Biochemist: Which surface of the target does this antibody Fv cover? The target is a DUF3168 domain-containing protein from a Pseudomonadota bacterium, possibly just one domain of it.

Target sequence: MDNVTLGLAFARLGAQVAGRRPLCATAQDGSLVLVCQSSGFSRPDSNVLRYSASLSQTTAGRAQIEALRQGLVAATSAGTPVRLIIQTPSTGRFPSRVHMRADLVGSVAGFDGDAYSVDFVRMSGEQPDPPPRTRRKS

Starting Fv: VH: EVQLQQSGTVLARPGTSVKMSCKASGYTFTDYWMHWVKQRPGQGLEWIGSIIPKNGNTNYKQKFKGKAKLTAVTSASTAYMEVNSLTNEDSAVYYCTRGLGFDIFDYWGQGTLVTVSA VL: DIQMTQTTSSLSASLGDRVTIGCRASQDISYYLNWYQQKPDGAVRLLIYYASILESGVPSRFSGSGSGTHFSLTISNLEQEDIGTYFCHQDFSWSNTFGSGTKLEIK

A model of the two together, with the target as the first chain:
Amino acid sequence: MDNVTLGLAFARLGAQVAGRRPLCATAQDGSLVLVCQSSGFSRPDSNVLRYSASLSQTTAGRAQIEALRQGLVAATSAGTPVRLIIQTPSTGRFPSRVHMRADLVGSVAGFDGDAYSVDFVRMSGEQPDPPPRTRRKS
Amino acid sequence: EVQLQQSGTVLARPGTSVKMSCKASGYTFTDYWMHWVKQRPGQGLEWIGSIIPKNGNTNYKQKFKGKAKLTAVTSASTAYMEVNSLTNEDSAVYYCTRGLGFDIFDYWGQGTLVTVSA
Amino acid sequence: DIQMTQTTSSLSASLGDRVTIGCRASQDISYYLNWYQQKPDGAVRLLIYYASILESGVPSRFSGSGSGTHFSLTISNLEQEDIGTYFCHQDFSWSNTFGSGTKLEIK
Repeated sequence: MDNVTLGLAFARLGAQVAGRRPLCATAQDGSLVLVCQSSGFSRPDSNVLRYSASLSQTTAGRAQIEALRQGLVAATSAGTPVRLIIQTPSTGRFPSRVHMRADLVGSVAGFDGDAYSVDFVRMSGEQPDPPPRTRRKS
Repeated sequence: EVQLQQSGTVLARPGTSVKMSCKASGYTFTDYWMHWVKQRPGQGLEWIGSIIPKNGNTNYKQKFKGKAKLTAVTSASTAYMEVNSLTNEDSAVYYCTRGLGFDIFDYWGQGTLVTVSA
Repeated sequence: DIQMTQTTSSLSASLGDRVTIGCRASQDISYYLNWYQQKPDGAVRLLIYYASILESGVPSRFSGSGSGTHFSLTISNLEQEDIGTYFCHQDFSWSNTFGSGTKLEIK
């Protein structure tokens, strides 16, 4: 089975990424596209999906963490919409999986310089593009 | 190998409660949501609710709110469901299933048969 | 709640046949439609997710299509092991719903 790559997921949400293992990017529509680990979610009520994480506990290069910090600062101050890419870690023989819930849009619910949370709700009345199909590739 | 091993058949009297288990192996239990699905004999599948094992957060189908209670013990990689105030309508096979991204049910337990009779 | 309708409750077909099972949603659910197979012994297996993506380890004779409100599952070159009941499932809403199922029998 071929998984959707991070690059393809960002592109489907309108963001171009460079470098290795981006944690976030700004989409053409100004939204922040955020990579969220599947284990970081909670449901504070039946209509909200919350992602919580911290910069200090994120395993990534300094440049990727700084880009994420700057994206969170900007999104917090501007109320920037956040889009969601879900990454599920590998389980032994199974590679990590990337998923999109393109029907969800988020806003930063808190950021203290390290710990952050984003609350996602269903987009009102708009259907996002379908995920890229898994096709033969070179 | 991912496996969801469910507890054995239950014979129960009306008005009592049953608590069944779903033990996960072959993956990191807290990386996925866990769901529970009911199937009465000869009937279709009915979603009961979900739990996020990392933090215990739950979401229930309205008809099961107050009827079913979902819990998880992360140190044992085990999810539980308790069904209270049993009636004949609760006689069913109950499945646990792992949720991917969040509600794609990619692995299922073998089911727990609950029979409620006077 | 989003209602999922499988109008055909049972199907009989011969080995090697091509079988198509339909599923309709009461509202637009985009591509958030999954297909499961329940074997006669009760075992349940994911076949298709996101309407058309084949789950790992599922034979390529299974395929899914559709979006919005109309979906189908196709089994080409039917085999004896394909006996069972097939359910569609929407995961678009926060309150999951399944179709009533289509039982497939081999003549």

Structural biologist: It covers strands bearing L49, I86 and H99, the loop from S38 to R43, and a charged rim including R97, R101, D103 and R122. Target residues have no prefix, while H: and L: mark the heavy and light chains, each numbered sequentially. Every structure here is computed, and every change in binding is a prediction model's rating of the interface, not a measurement.

Biochemist: The first round pairs H:D31N in CDR-H1 with H:N57W in CDR-H2. What happens?

Structural biologist: Computed binding goes down sharply. In the starting design, H:D31 lies against P89 and hydrogen-bonds to S38 through its backbone, while H:N57 touches S42 and bonds to the R43 backbone. Tryptophan may be too bulky for that polar spot, but the variant has no reliable pose to check. The parent sequence, meaning the best so far, stays.

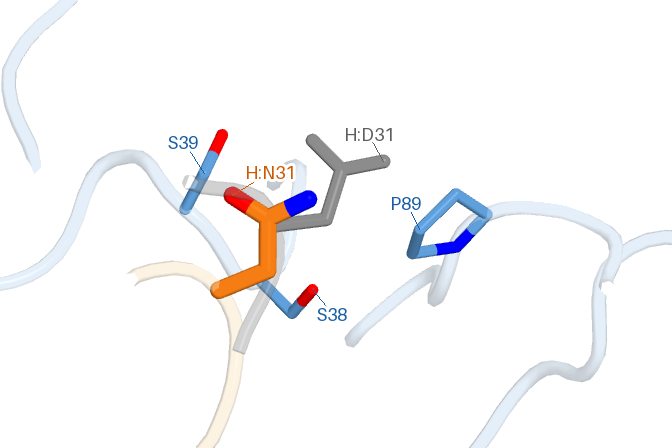
H:D31N near S38, S39 and P89, with the old side chain gray, the new one orange and target residues blue. Throughout, dashed lines are the polar contacts of just the one model drawn; the text goes by what most predictions agree on, which may be fewer bonds.

Biochemist: What about H:G101F in CDR-H3 with L:F92Y in CDR-L3?

Structural biologist: The pair is predicted to boost binding, and both mutations enter the parent sequence. The glycine only grazes I86 and R101, whereas phenylalanine spreads over I86, T88, R97, V98 and H99. L:Y92 keeps the contacts with R122 but loses a backbone hydrogen bond to R101. Burying that strand surface is the likelier benefit, though neither mutation is tested alone.

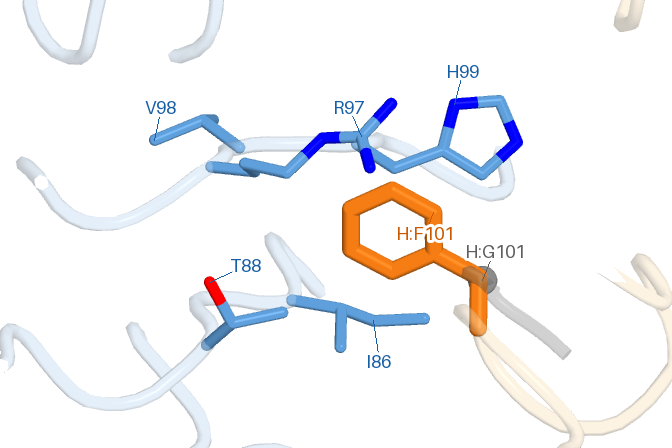
H:G101F with I86, T88, R97, V98 and H99.

Biochemist: And H:F102S with the framework mutation L:Y49W?

Structural biologist: That variant is far inferior by the score and cannot be placed with confidence. H:F102 nestles among S38, F41, L49 and I86, a mostly hydrophobic patch that serine would probably leave unfilled. Tryptophan also lacks the hydroxyl available for L:Y49's hydrogen bond to R97.

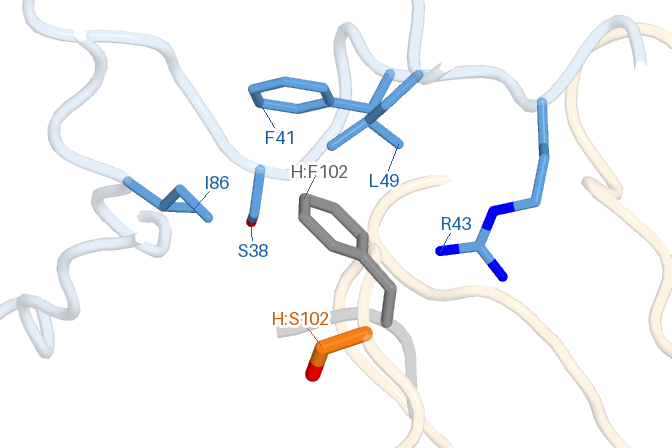
H:F102S laid onto the earlier design's pose, with S38, F41, R43, L49 and I86.

Biochemist: How do H:Y32Q and H:I52L fare?

Structural biologist: They are predicted to diminish binding greatly, leaving the pose uncertain. In the parent sequence, H:Y32 just brushes T88 and P89, and H:I52 rests on S42. Such modest contacts don't explain so large a drop.

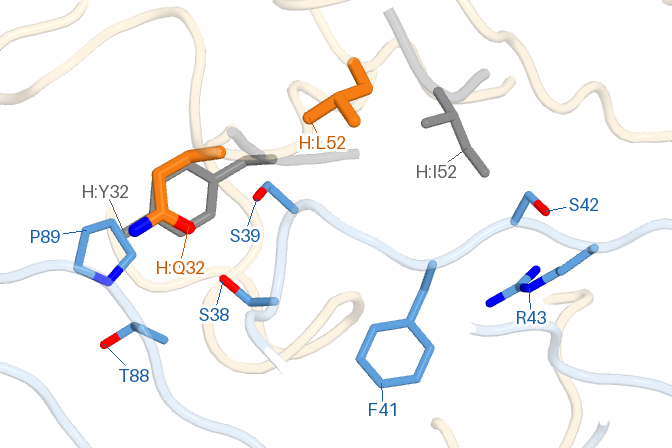
H:I52L and H:Y32Q with S38, S39, F41, S42, R43, T88 and P89.

Biochemist: Suppose H:W33L comes with H:F101W?

Structural biologist: Computed binding falls steeply, with no trustworthy pose. H:W33 covers F41, S42, R43 and L49, and H:F101 covers the patch around I86 and H99. Leucine may fill too little of the first site, or tryptophan may crowd the second.

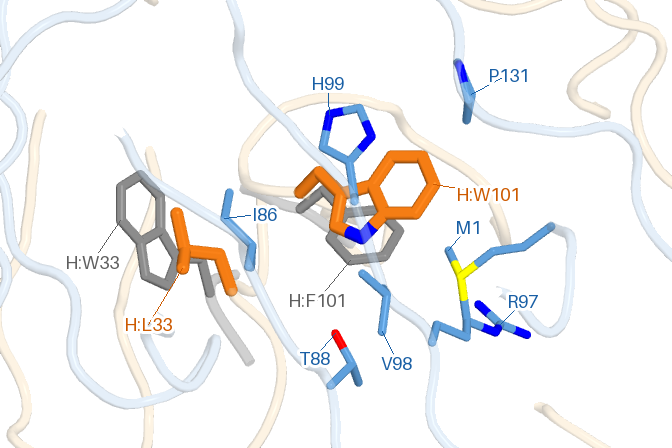
H:F101W and H:W33L, with M1, I86, T88, R97, V98, H99 and P131.

Biochemist: What do L:Y32F in CDR-L1 and L:Y92N do?

Structural biologist: By the score, the result is much inferior. L:Y32 hydrogen-bonds to R101, D103 and D129, and phenylalanine has no hydroxyl to offer that polar cluster. Asparagine would also give R122 less surface than L:Y92 does. Both are inferences, since the variant finds no convincing placement.

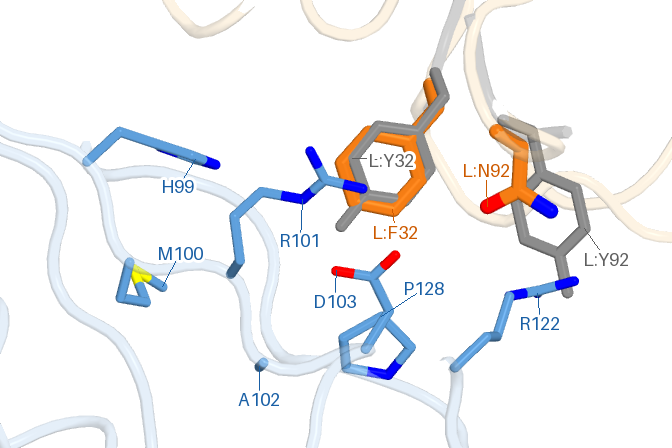
L:Y32F and L:Y92N with H99, M100, R101, A102, D103, R122 and P128.

Biochemist: And two leucines, L:Y49L and L:Y92L?

Structural biologist: Computed binding drops a long way. L:L49 loses the hydrogen bond to R97 and makes no lasting contact, while L:L92 retains both the backbone bond and the packing with R122. Elsewhere, H:N59 leaves R43 and L:S30 leaves D129. The losses may add up, but neither leucine can be singled out.

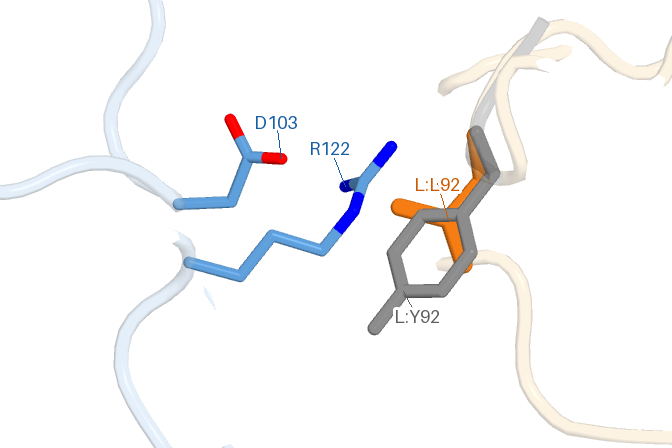
L:Y92L beside D103 and R122.

Biochemist: Where does H:I52T with L:W94F land?

Structural biologist: It is inferior by the score. H:T52 gives up the packing on S42 and only skims F41. L:F94, in CDR-L3, loses L104 but picks up S46, R122 and a backbone hydrogen bond to R43. The pose shifts, and H:F101 comes off R97. The new contacts apparently don't compensate for what the larger side chains provide.

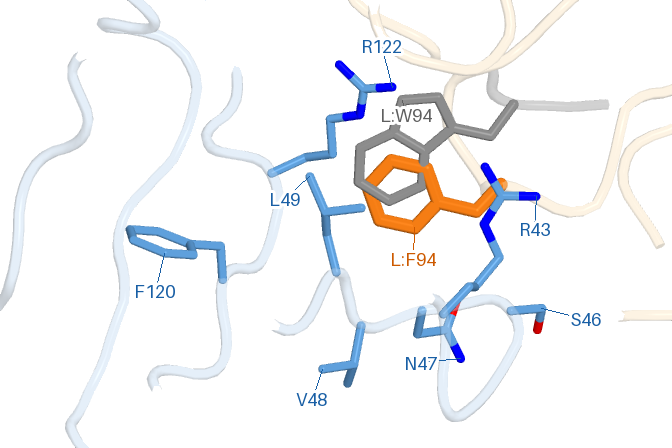
L:W94F with R43, S46, N47, V48, L49, F120 and R122.

Biochemist: What comes of H:I52F and H:F101I?

Structural biologist: These are predicted to diminish binding. H:F52 contacts S39 instead of S42, and H:W33 loses F41 and L49. H:I101 keeps T88 and H99 but misses I86, R97 and V98, perhaps because isoleucine branches near the backbone and has less reach.

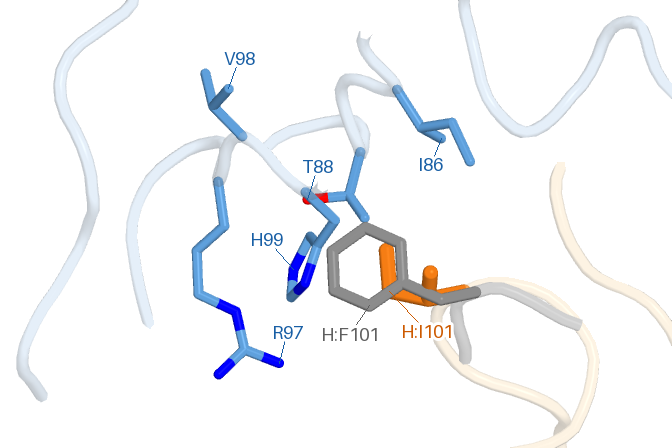
H:F101I with I86, T88, R97, V98 and H99.

Biochemist: How about H:D31Q with H:F101L?

Structural biologist: Computed binding is about level, so the parent sequence stands. H:Q31 keeps P89 and lets go of S39. H:L101 loses R97 and V98 but, unlike isoleucine, holds I86 along with T88 and H99. That suggests covering I86 matters more than having a ring, although the partner mutations differ.

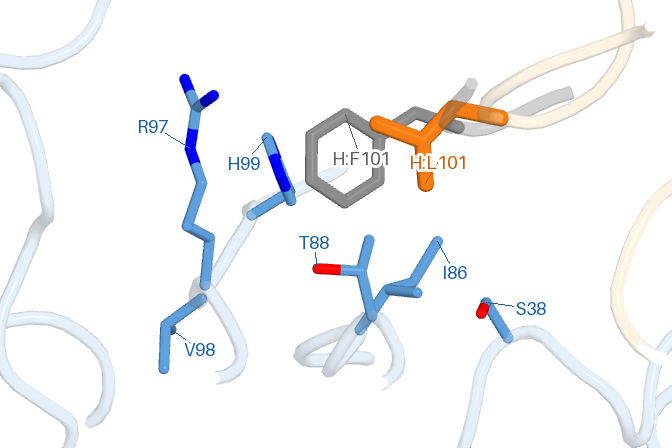
H:F101L with S38, I86, T88, R97, V98 and H99.

Biochemist: What is the effect of H:N57D and H:F102L?

Structural biologist: Computed binding goes up substantially, and both are carried forward. H:N57 sits at the fringe of S42, R43 and P44, and aspartate only grazes S42. H:L102 keeps F41 and L49 while releasing S38 and I86. These contacts don't account for the gain. Leucine may fit the hydrophobic patch more easily, or the acid may suit nearby R43, though no salt bridge appears between them.

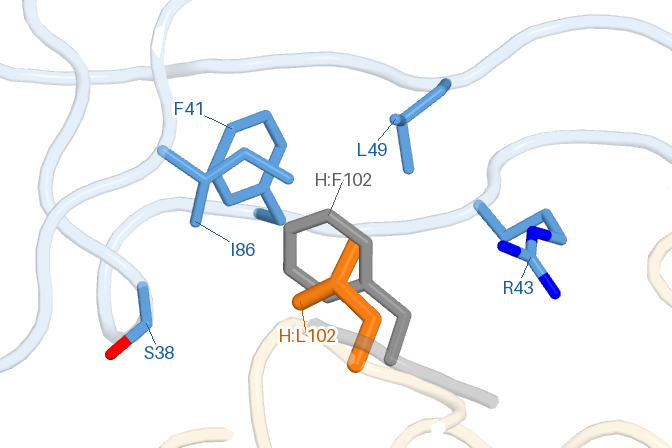
H:F102L with S38, F41, R43, L49 and I86.

Biochemist: From there, what about H:L102M and L:Y49E?

Structural biologist: The pair is inferior by the score. Methionine keeps L49 but loses F41. L:Y49, by now only lightly touching N3 and R97, becomes a glutamate that forms a salt bridge with R97. An exposed charge pair may be worth less than the lost hydrophobic packing, so the parent sequence is kept.

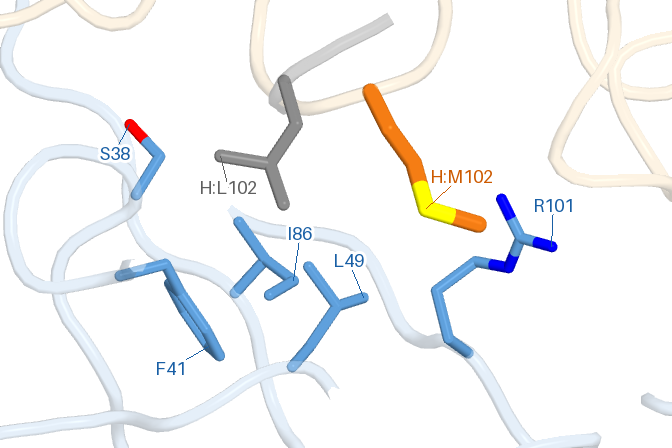
H:L102M with S38, F41, L49, I86 and R101.

Biochemist: And H:L100R in CDR-H3 with L:Y31S in CDR-L1?

Structural biologist: Predicted binding hardly moves, and neither is adopted. H:R100 lies against R97 as the leucine does, despite bringing like charges close. Serine abandons L:Y31's contacts with D129, P131 and P132 in the target's tail. Both sites seem forgiving, unless gains elsewhere mask a cost, such as L:Y32's new hydrogen bond to the M100 backbone.

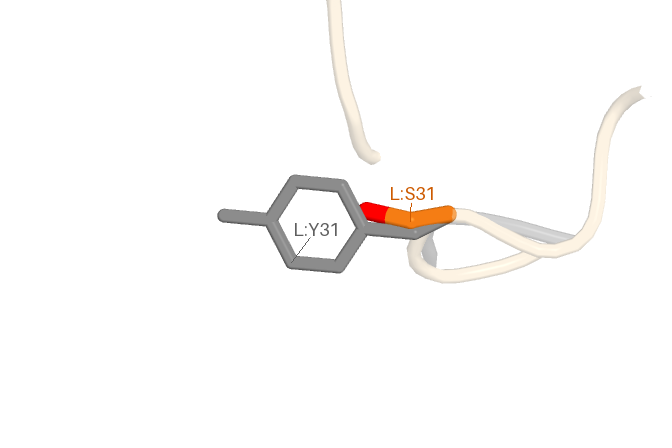
L:Y31S, with the old binder laid onto the new pose and no target residue near enough to draw.

Biochemist: What do H:D31M and L:Y31W give?

Structural biologist: The score is essentially unchanged, as is the parent sequence. H:M31 loses the backbone hydrogen bond to S38 but lies against S39 and P89. L:W31 covers D129, P130 and P131, much as tyrosine covers the tail. With serine and tryptophan both tolerated, size at this light-chain position appears to count for little.

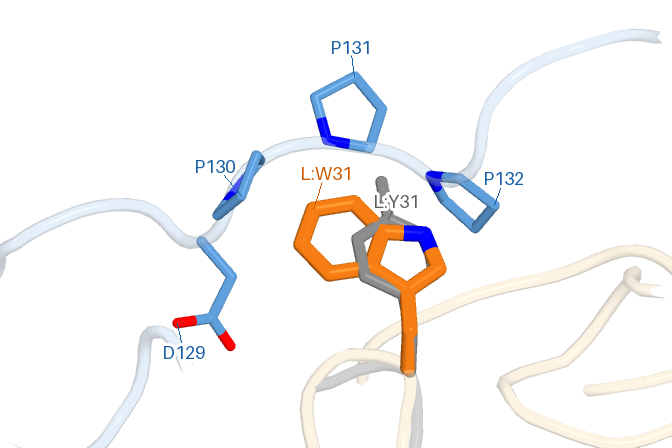
L:Y31W with D129, P130, P131 and P132.

Biochemist: How does H:W33F do with L:S52D in CDR-L2?

Structural biologist: Together they are predicted to boost binding, and both are kept. H:F33 retains F41 and L49 while withdrawing from S42 and R43. H:N55 and H:D57 now hydrogen-bond to the backbones of F41 and R43, perhaps because the smaller ring makes room, although H:D103 loses a salt bridge with R43. L:S52 scarcely reaches P132, whereas the aspartate forms a salt bridge with R133. Either mutation could supply the gain.

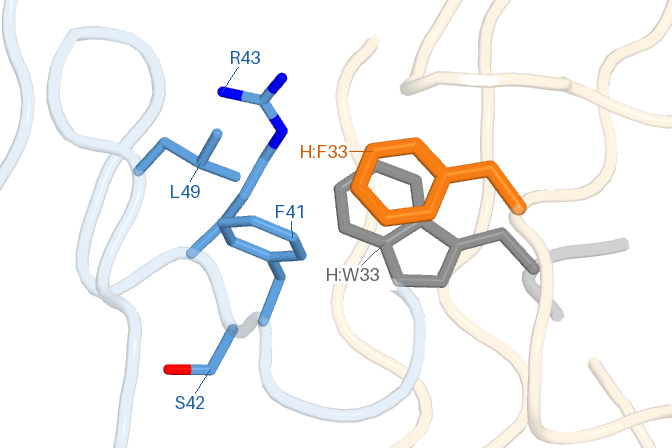
H:W33F with F41, S42, R43 and L49.

Biochemist: Which design is best overall?

Structural biologist: That one, combining H:W33F, H:N57D, H:G101F, H:F102L, L:S52D and L:F92Y. It is far superior to the start by the score, and its interface is predicted with confidence.

Final Fv: VH: EVQLQQSGTVLARPGTSVKMSCKASGYTFTDYFMHWVKQRPGQGLEWIGSIIPKNGDTNYKQKFKGKAKLTAVTSASTAYMEVNSLTNEDSAVYYCTRGLFLDIFDYWGQGTLVTVSA VL: DIQMTQTTSSLSASLGDRVTIGCRASQDISYYLNWYQQKPDGAVRLLIYYADILESGVPSRFSGSGSGTHFSLTISNLEQEDIGTYFCHQDYSWSNTFGSGTKLEIK

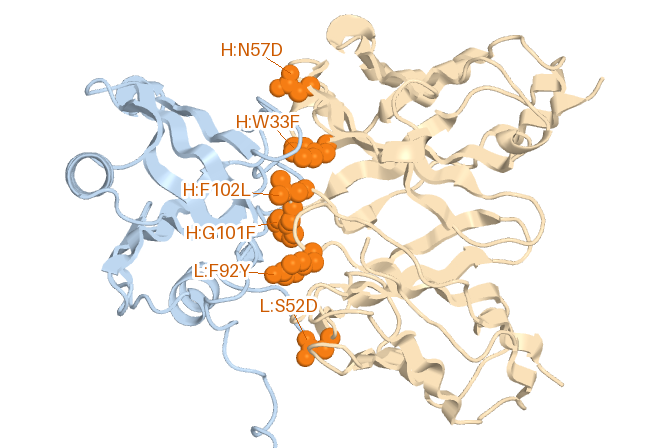
The final complex, with the target pale blue, the binder pale orange and side chains that differ from the start as orange spheres.

Biochemist: So what does this target want from a binder?

Structural biologist: The predictions favor a hydrophobic center of moderately sized side chains: phenylalanine or perhaps leucine at H:101 over I86, T88 and H99, with H:L102 and H:F33 on F41 and L49. Beside them, the best design retains H:I52 on F41 and S42, and L:W94 against R43, L49 and L104.

Around that center, they favor polar partners: H:N55 and H:D57 for the loop backbone, L:Y32 for D103, and the acids L:E55, L:D91 and L:D52 for R97, R101 and R133. L:31 and H:100 look flexible in what they accept, as does H:31 in some pairings.

Because the mutations all come in pairs, the cautions are provisional. The predictions argue against serine or methionine at H:102, tryptophan or isoleucine at H:101, leucine at H:33, tryptophan at H:57, removing the L:Y32 hydroxyl, and replacing H:I52 or L:Y49, even when the replacement adds a salt bridge.